A proline lies amid the site explored here on a C-type lysozyme inhibitor domain-containing protein from Aeromonas, with leucines and a phenylalanine to one side and charged residues to the other. The binder is a helical miniprotein of 63 residues. Every structure and binding outcome below is computed, not measured.

Target: MNKAYMMAAGALTLGLLAGCNQGNTLSVTGGEPVSYQCEQGKRVQVRYFSLSDDSLNFIKLSLPDGKDYTLPQAISASGARYTDEHEAVWWNKGNEGFVELRDQDGEWQTAYDNCKQQ

Starting binder: SDELKNRAKNIKNIIQALNIDDPELKKQMQKLIKAIDSGEDDEEIEELLQDLQPKLIDIILQQ

Here is the predicted structure of the unmutated complex.
């Protein structure tokens, strides 16, 4: 009964998001994964988040070894720098970026270099 | 610096606007405000900010 299934579609469904417009207007935006191809065949994934008024910006950085970081934006003279100041840095400008991690001596080293958005 | 003070102000406003009631986050916020009022250098204030913000972010994303 090929015609019958179309009638059930009616509907619906999108009583969408009434949104919280009244008392509290802050919402989280972003979160789509962005993939980067880096040197030496390495890859990283970054999800960029903001509050809707831009008062807080942060990322989730996913590395191939299964490590994940939540990194707030920090001060930077050029581009955007995201870091916890302890374990990881993601620096981004345009479609490019790099990752710094601390080595076993506690020194910052570029671990993923020349990353380009795919 | 004025940028670091503005970031601290923004975090305070976020906590208020979202009615966050987390004792550890409030303790960290008090520590940050005290450091600013005592005139600590920018390195200390930024370290406190970057320690506090991941906790705030985790709370925001859980809600």
């Amino acid at each position: 009964m090929n015609k019958a299934y179309m009638m059930a579609a009616g509907a619906l469904t999108l009583g969408l998001l009434a949104g919280c417009n009244q008392g509290n207007t802050l919402s989280v935006t972003g979160g789509e994964p962005v993939s980067y191809q880096c040197e030496q065949g390495k890859r990283v994934q970054v999800r960029y988040f903001s509050l809707s008024d831009d008062s807080l910006n942060f990322i989730k950085l996913s590395l191939p070894d299964g490590k994940d970081y939540t990194l707030p934006q920090a001060i930077s003279a050029s581009g955007a720098r995201y870091t916890d100041e302890h374990e990881a840095v993601w620096w981004n400008k345009g479609n490019e970026g790099f990752v710094e991690l601390r080595d076993q001596d506690g020194e910052w080293q570029t671990a993923y270099d020349n990353c380009k958005q795919q | 610096s004025d940028e670091l003070k503005n970031r601290a102000k923004n975090i305070k406003n976020i906590i208020q606007a979202l009615n966050i009631d987390d004792p550890e986050l409030k303790k960290q916020m008090q520590k940050l405000i005290k450091a600013i009022d005592s005139g600590e250098d920018d390195e200390e204030i930024e370290e406190l900010l970057q320690d506090l913000q991941p906790k705030l972010i985790d709370i925001i994303l859980q809600q």

Each mutant is compared with the parent, the best design up to that point.

Is Ile60Gln likely to make the binder stickier? Ile60, in the binder's third helix, rests on target Leu51.

Prediction: No, likely far less sticky. The mutant has no reliable docked pose. A polar amide is probably a poor partner for this greasy surface.

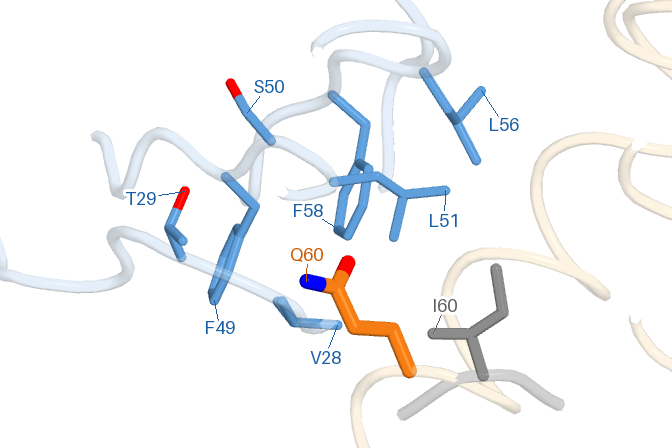
Ile60Gln, overlaid on the parent's pose near target Val28, Leu51 and Phe58, with the old side chain gray, the new one orange and target residues blue. Dashes in these pictures mark polar contacts in a single prediction; the text goes by what most predictions agree on, which may be fewer bonds.

Say we engineer in Arg7Val. Gain, loss or no real change? This first-helix arginine hydrogen-bonds to the backbone of target Gln73 and touches Ala74.

Prediction: Loss. Valine makes no lasting contact, and binder Gln50 and Asp51 lose their hydrogen bonds too. It may be too short to reach this loop, and its branched shape suits helices poorly.

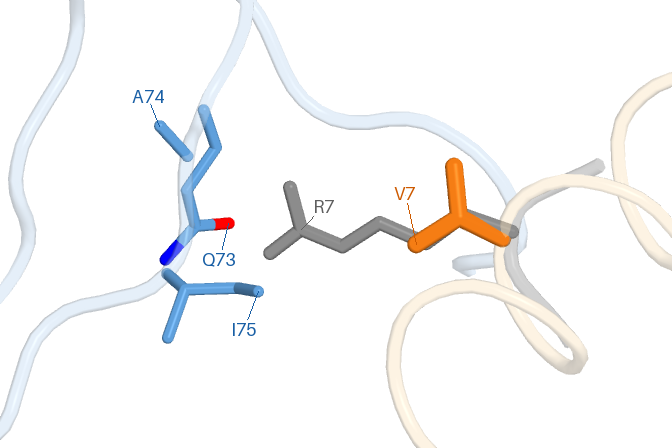
Arg7Val beside target Gln73, Ala74 and Ile75.

My budget covers only mutants with better predicted binding. Does Leu18Val qualify? Leu18, in the first helix, meets target Leu26.

Prediction: It doesn't; binding is flat. Valine falls out of steady contact while small contacts form elsewhere, suggesting that the Leu26 pairing is dispensable.

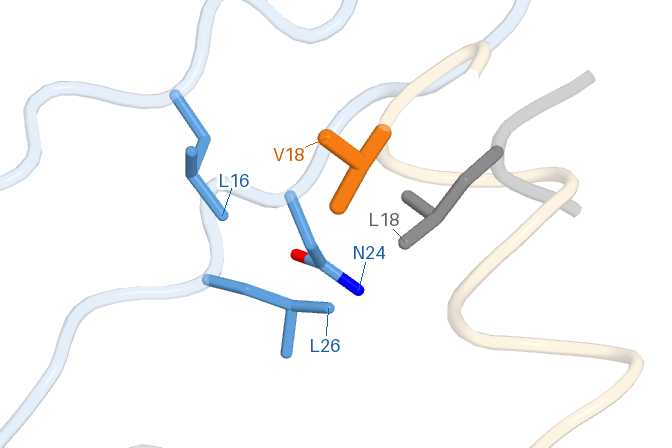
Leu18Val near target Leu26.

Is Glu46Gln likely to tighten the binder's hold? Glu46, in the third helix, forms a salt bridge with target Arg81 but also lies near the negative Glu85.

Prediction: Yes, likely tighter, and this becomes the parent. Gln46 settles against target Ala74, as does binder Gln50, which adds a hydrogen bond to the backbone of target Pro72. Relief from charge repulsion may outweigh the lost salt bridge.

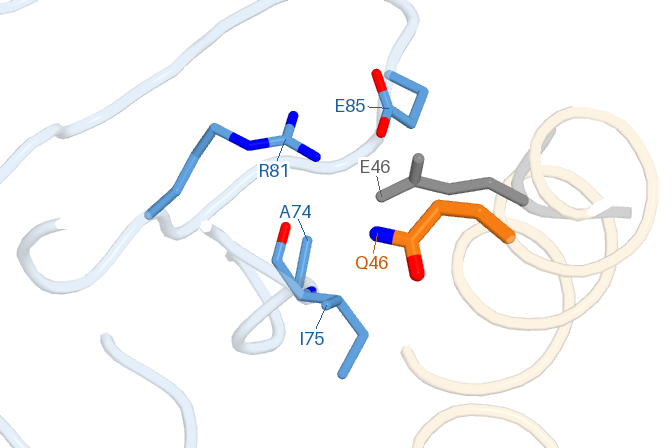
Glu46Gln among target Ala74, Arg81 and Glu85.

Say we follow with Gln46His, replacing the glutamine that rests on target Ala74. Gain, loss or no real change?

Prediction: Loss, so glutamine stays. Histidine hydrogen-bonds to target Glu85, but binder Gln50 gives up its new contacts with Pro72 and Ala74. The ring may unsettle this more useful neighbor.

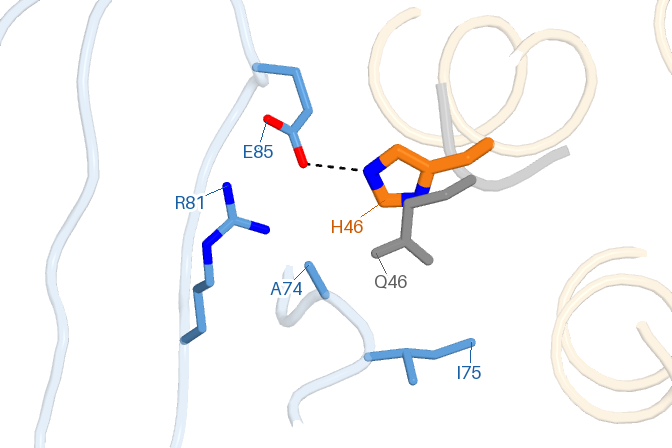
Gln46His with target Ala74, Arg81 and Glu85.

Does Glu3Met earn a place in the budget? Glu3, near the start of the first helix, leans on target Ile75.

Prediction: It doesn't; binding goes down. Methionine touches the same isoleucine, so the contacts leave the drop unexplained.

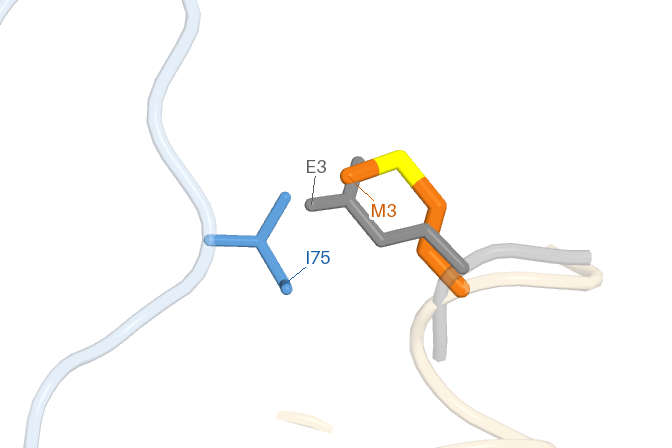
Glu3Met next to target Ile75.

Is Gln53Arg likely to make the binder stickier? Gln53, in the third helix, lies against target Leu56 and Pro72.

Prediction: No, likely far less sticky. Arginine keeps Pro72 and hydrogen-bonds to the Gln73 backbone, but leaves Leu56, and the binder shifts. Despite new polar contacts elsewhere, binder Leu4 and Arg7 lose their hold on target Ile75 and Gln73. The longer, charged side chain probably does not fit the original pose.

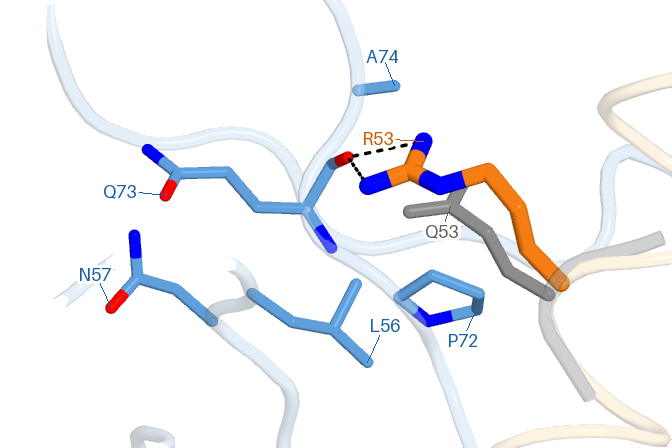
Gln53Arg with target Leu56, Pro72 and Gln73.

Say we introduce Asn10Arg in the first helix, where asparagine touches target Ser55. Gain, loss or no real change?

Prediction: A large loss. Arginine still touches Ser55, and nothing in the contacts accounts for the fall.

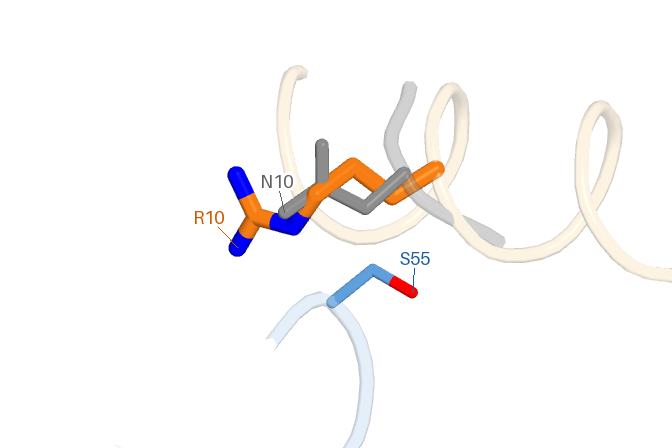
Asn10Arg beside target Ser55.

Is Gln50His worth paying for? Binder Gln50 hydrogen-bonds to the backbone of target Pro72 and Thr83 and touches Ala74 and Glu85.

Prediction: It isn't; binding goes down. Histidine keeps only the Glu85 contact, and binder Asp51 loses its hydrogen bond to target His86. New contacts elsewhere do not compensate. A rigid ring presumably cannot bridge two backbone sites as the flexible amide does.

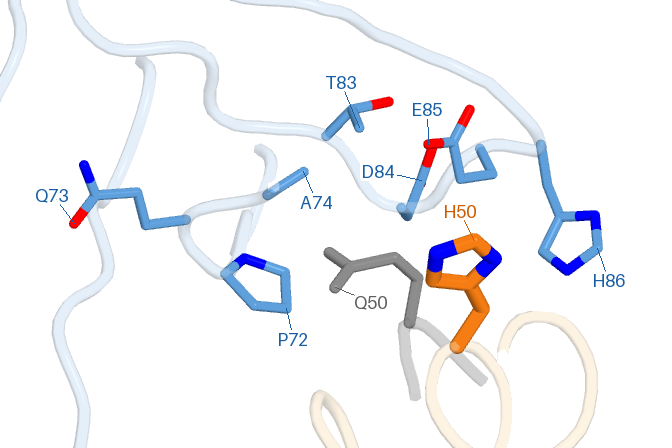
Gln50His among target Pro72, Ala74, Thr83 and Glu85.

Is Pro54Leu likely to strengthen binding? Pro54 sits within the third helix, against target Pro72.

Prediction: Yes, likely far stronger, making this the new parent. Leucine covers both Thr70 and Pro72 of the target. Binder Gln50 adds a hydrogen bond to the Gln73 backbone, and the binder's Leu56 and Ile57 both reach the target's Leu56, though a few other contacts lapse. Leucine offers more nonpolar surface and restores the backbone NH that proline lacks, so better packing and a more regular helix may both contribute.

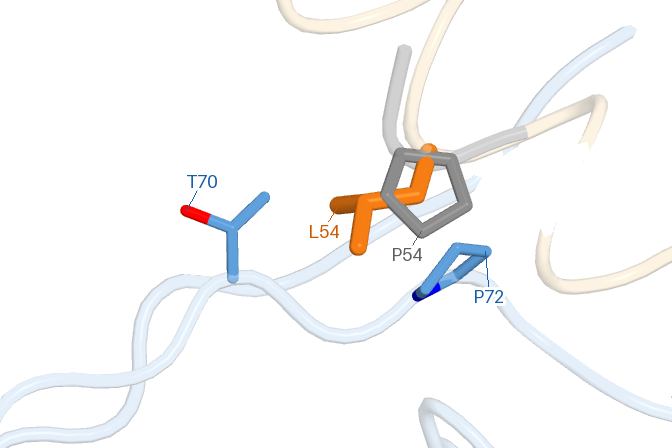
Pro54Leu against target Thr70 and Pro72.

Say we make Ile57Met. Gain, loss or no real change? Binder Ile57 now nestles among target Leu56, Phe58 and Pro72.

Prediction: A large loss. Methionine keeps Phe58 and Pro72 but trades Leu56 for Thr70 and Leu71. The pose moves, and binder Glu3, Leu4 and Arg7 lose their contacts with target Ile75 and Gln73. Both side chains are hydrophobic, so shape is the likely issue.

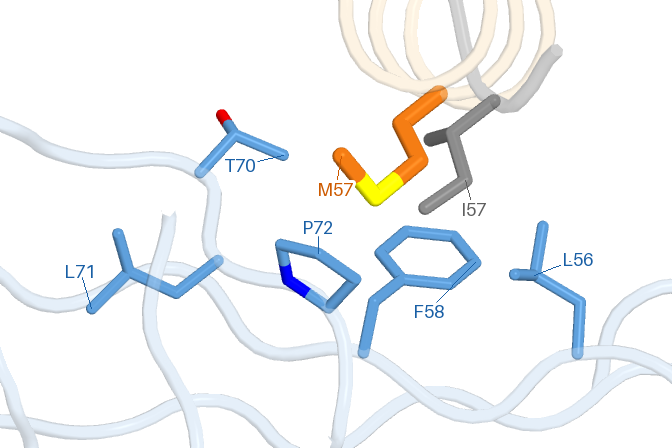
Ile57Met among target Leu56, Phe58, Thr70 and Pro72.

Does Arg7Gln qualify for the budget? Binder Arg7 still hydrogen-bonds to the backbone of target Gln73.

Prediction: It doesn't; binding is flat. Glutamine drops that bond and rests on target Ile75. The bond therefore looks optional, and valine's trouble may have been its short reach or poor fit in a helix.

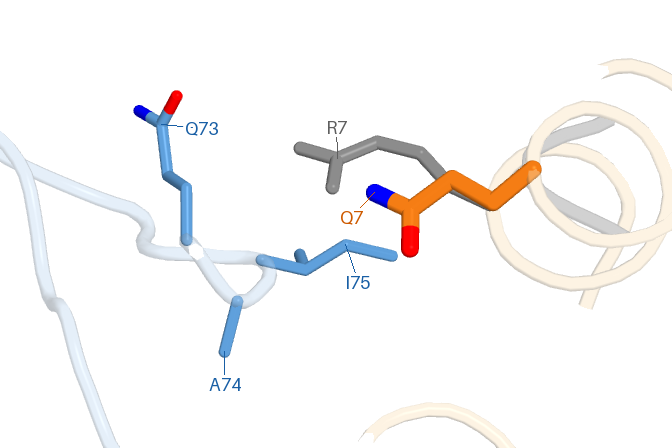
Arg7Gln near target Gln73 and Ile75.

Is Glu47Ile likely to add stickiness? In this parent, Glu47 of the third helix touches target His86.

Prediction: No, likely unchanged. Isoleucine touches target Glu85 instead, a charged partner that probably offers a hydrophobic side chain little.

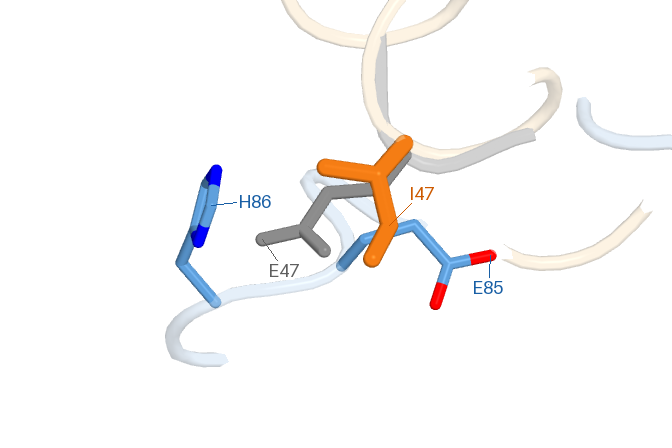
Glu47Ile beside target Glu85 and His86.

Say we try Asn10Arg on this parent, where the binder's asparagine only grazes target Ser55. Gain, loss or no real change?

Prediction: No real change. Arginine rests on Ser55, while binder Ile14 loses touch with target Leu56. The earlier penalty is gone, so the effect seems to depend on the parent, although the contacts do not show why.

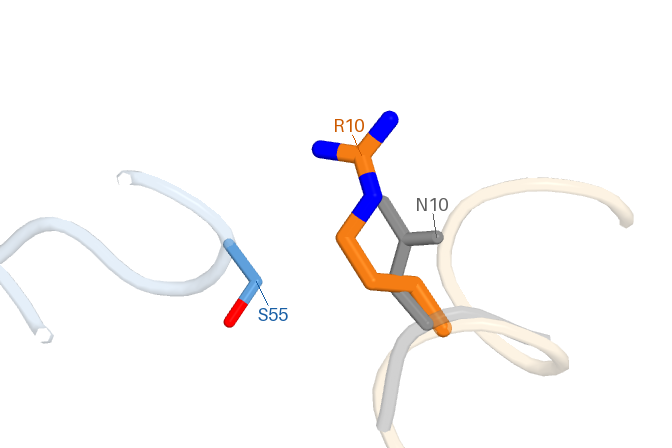
Asn10Arg in the Leu54 parent, beside target Ser55.

Should the budget stretch to Ile60Leu? Binder Ile60 still sits on target Leu51.

Prediction: No; binding is flat. Leucine just brushes target Val28, Leu51 and Leu56. Given the glutamine result on the starting design, nonpolar character seems to matter more here than exact shape.

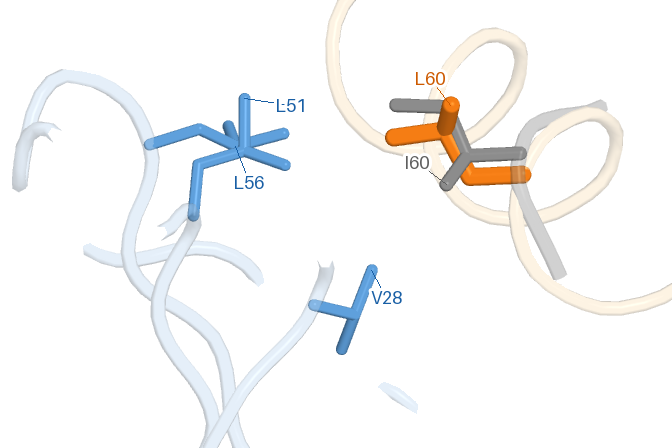
Ile60Leu near target Val28, Leu51 and Leu56.

Is Glu47Val likely to make the binder stickier? It replaces the glutamate that touches target His86.

Prediction: No, likely unchanged. Like isoleucine, valine moves over to target Glu85, suggesting a tolerant position.

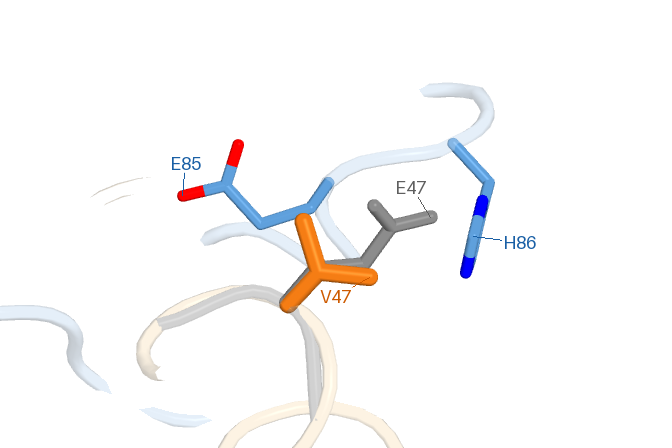
Glu47Val beside target Glu85 and His86.

Say we engineer in Asp51Asn. Gain, loss or no real change? Asp51, in the third helix, hydrogen-bonds to target His86.

Prediction: No real change. Asparagine keeps the bond, so the negative charge appears unnecessary.

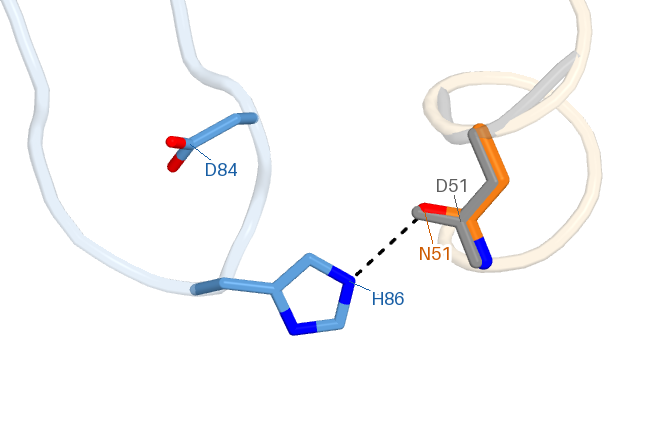
Asp51Asn near target Asp84 and His86.

The best design carries Glu46Gln and Pro54Leu. It is predicted to bind far better than the starting binder, with a confidently modelled interface.

Final binder: SDELKNRAKNIKNIIQALNIDDPELKKQMQKLIKAIDSGEDDEEIQELLQDLQLKLIDIILQQ

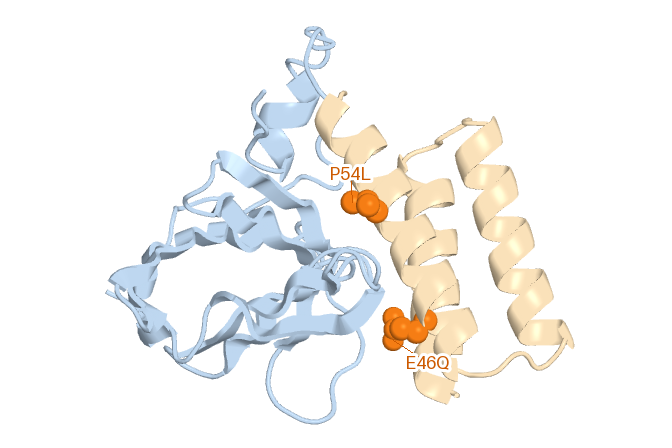
The final complex, with the target pale blue, the binder pale orange and the substituted side chains as orange spheres.

So what does this target want? The predictions favor a third helix that lays nonpolar side chains around target Pro72 and the neighboring hydrophobic patch. On the binder, that means leucine at 54 over target Thr70 and Pro72, isoleucine at 57 against Leu56, Phe58 and Pro72, and isoleucine or leucine at 60 near Leu51. Binder Ile14, Leu56 and Leu61 extend this surface, though they were never varied.

Alongside, the predictions favor glutamines in the binder: at 50 to hydrogen-bond with the target's backbone, at 53 to fit against target Leu56 and Pro72, and at 46 as a neutral residue near target Glu85, even though it makes no steady contact in the final model. Binder position 7 accepts arginine or glutamine, position 51 accepts aspartate or asparagine, and positions 18 and 47 tolerate the substitutions tried.

In the binder, the predictions argue against proline at 54, glutamine at 60, arginine at 53, methionine at 3 or 57, valine at 7 and histidine at 46 or 50, and they make arginine at 10 a risk. A new hydrogen bond is not enough on its own, since several mutants gain one while disturbing their neighbors and are predicted to bind less well.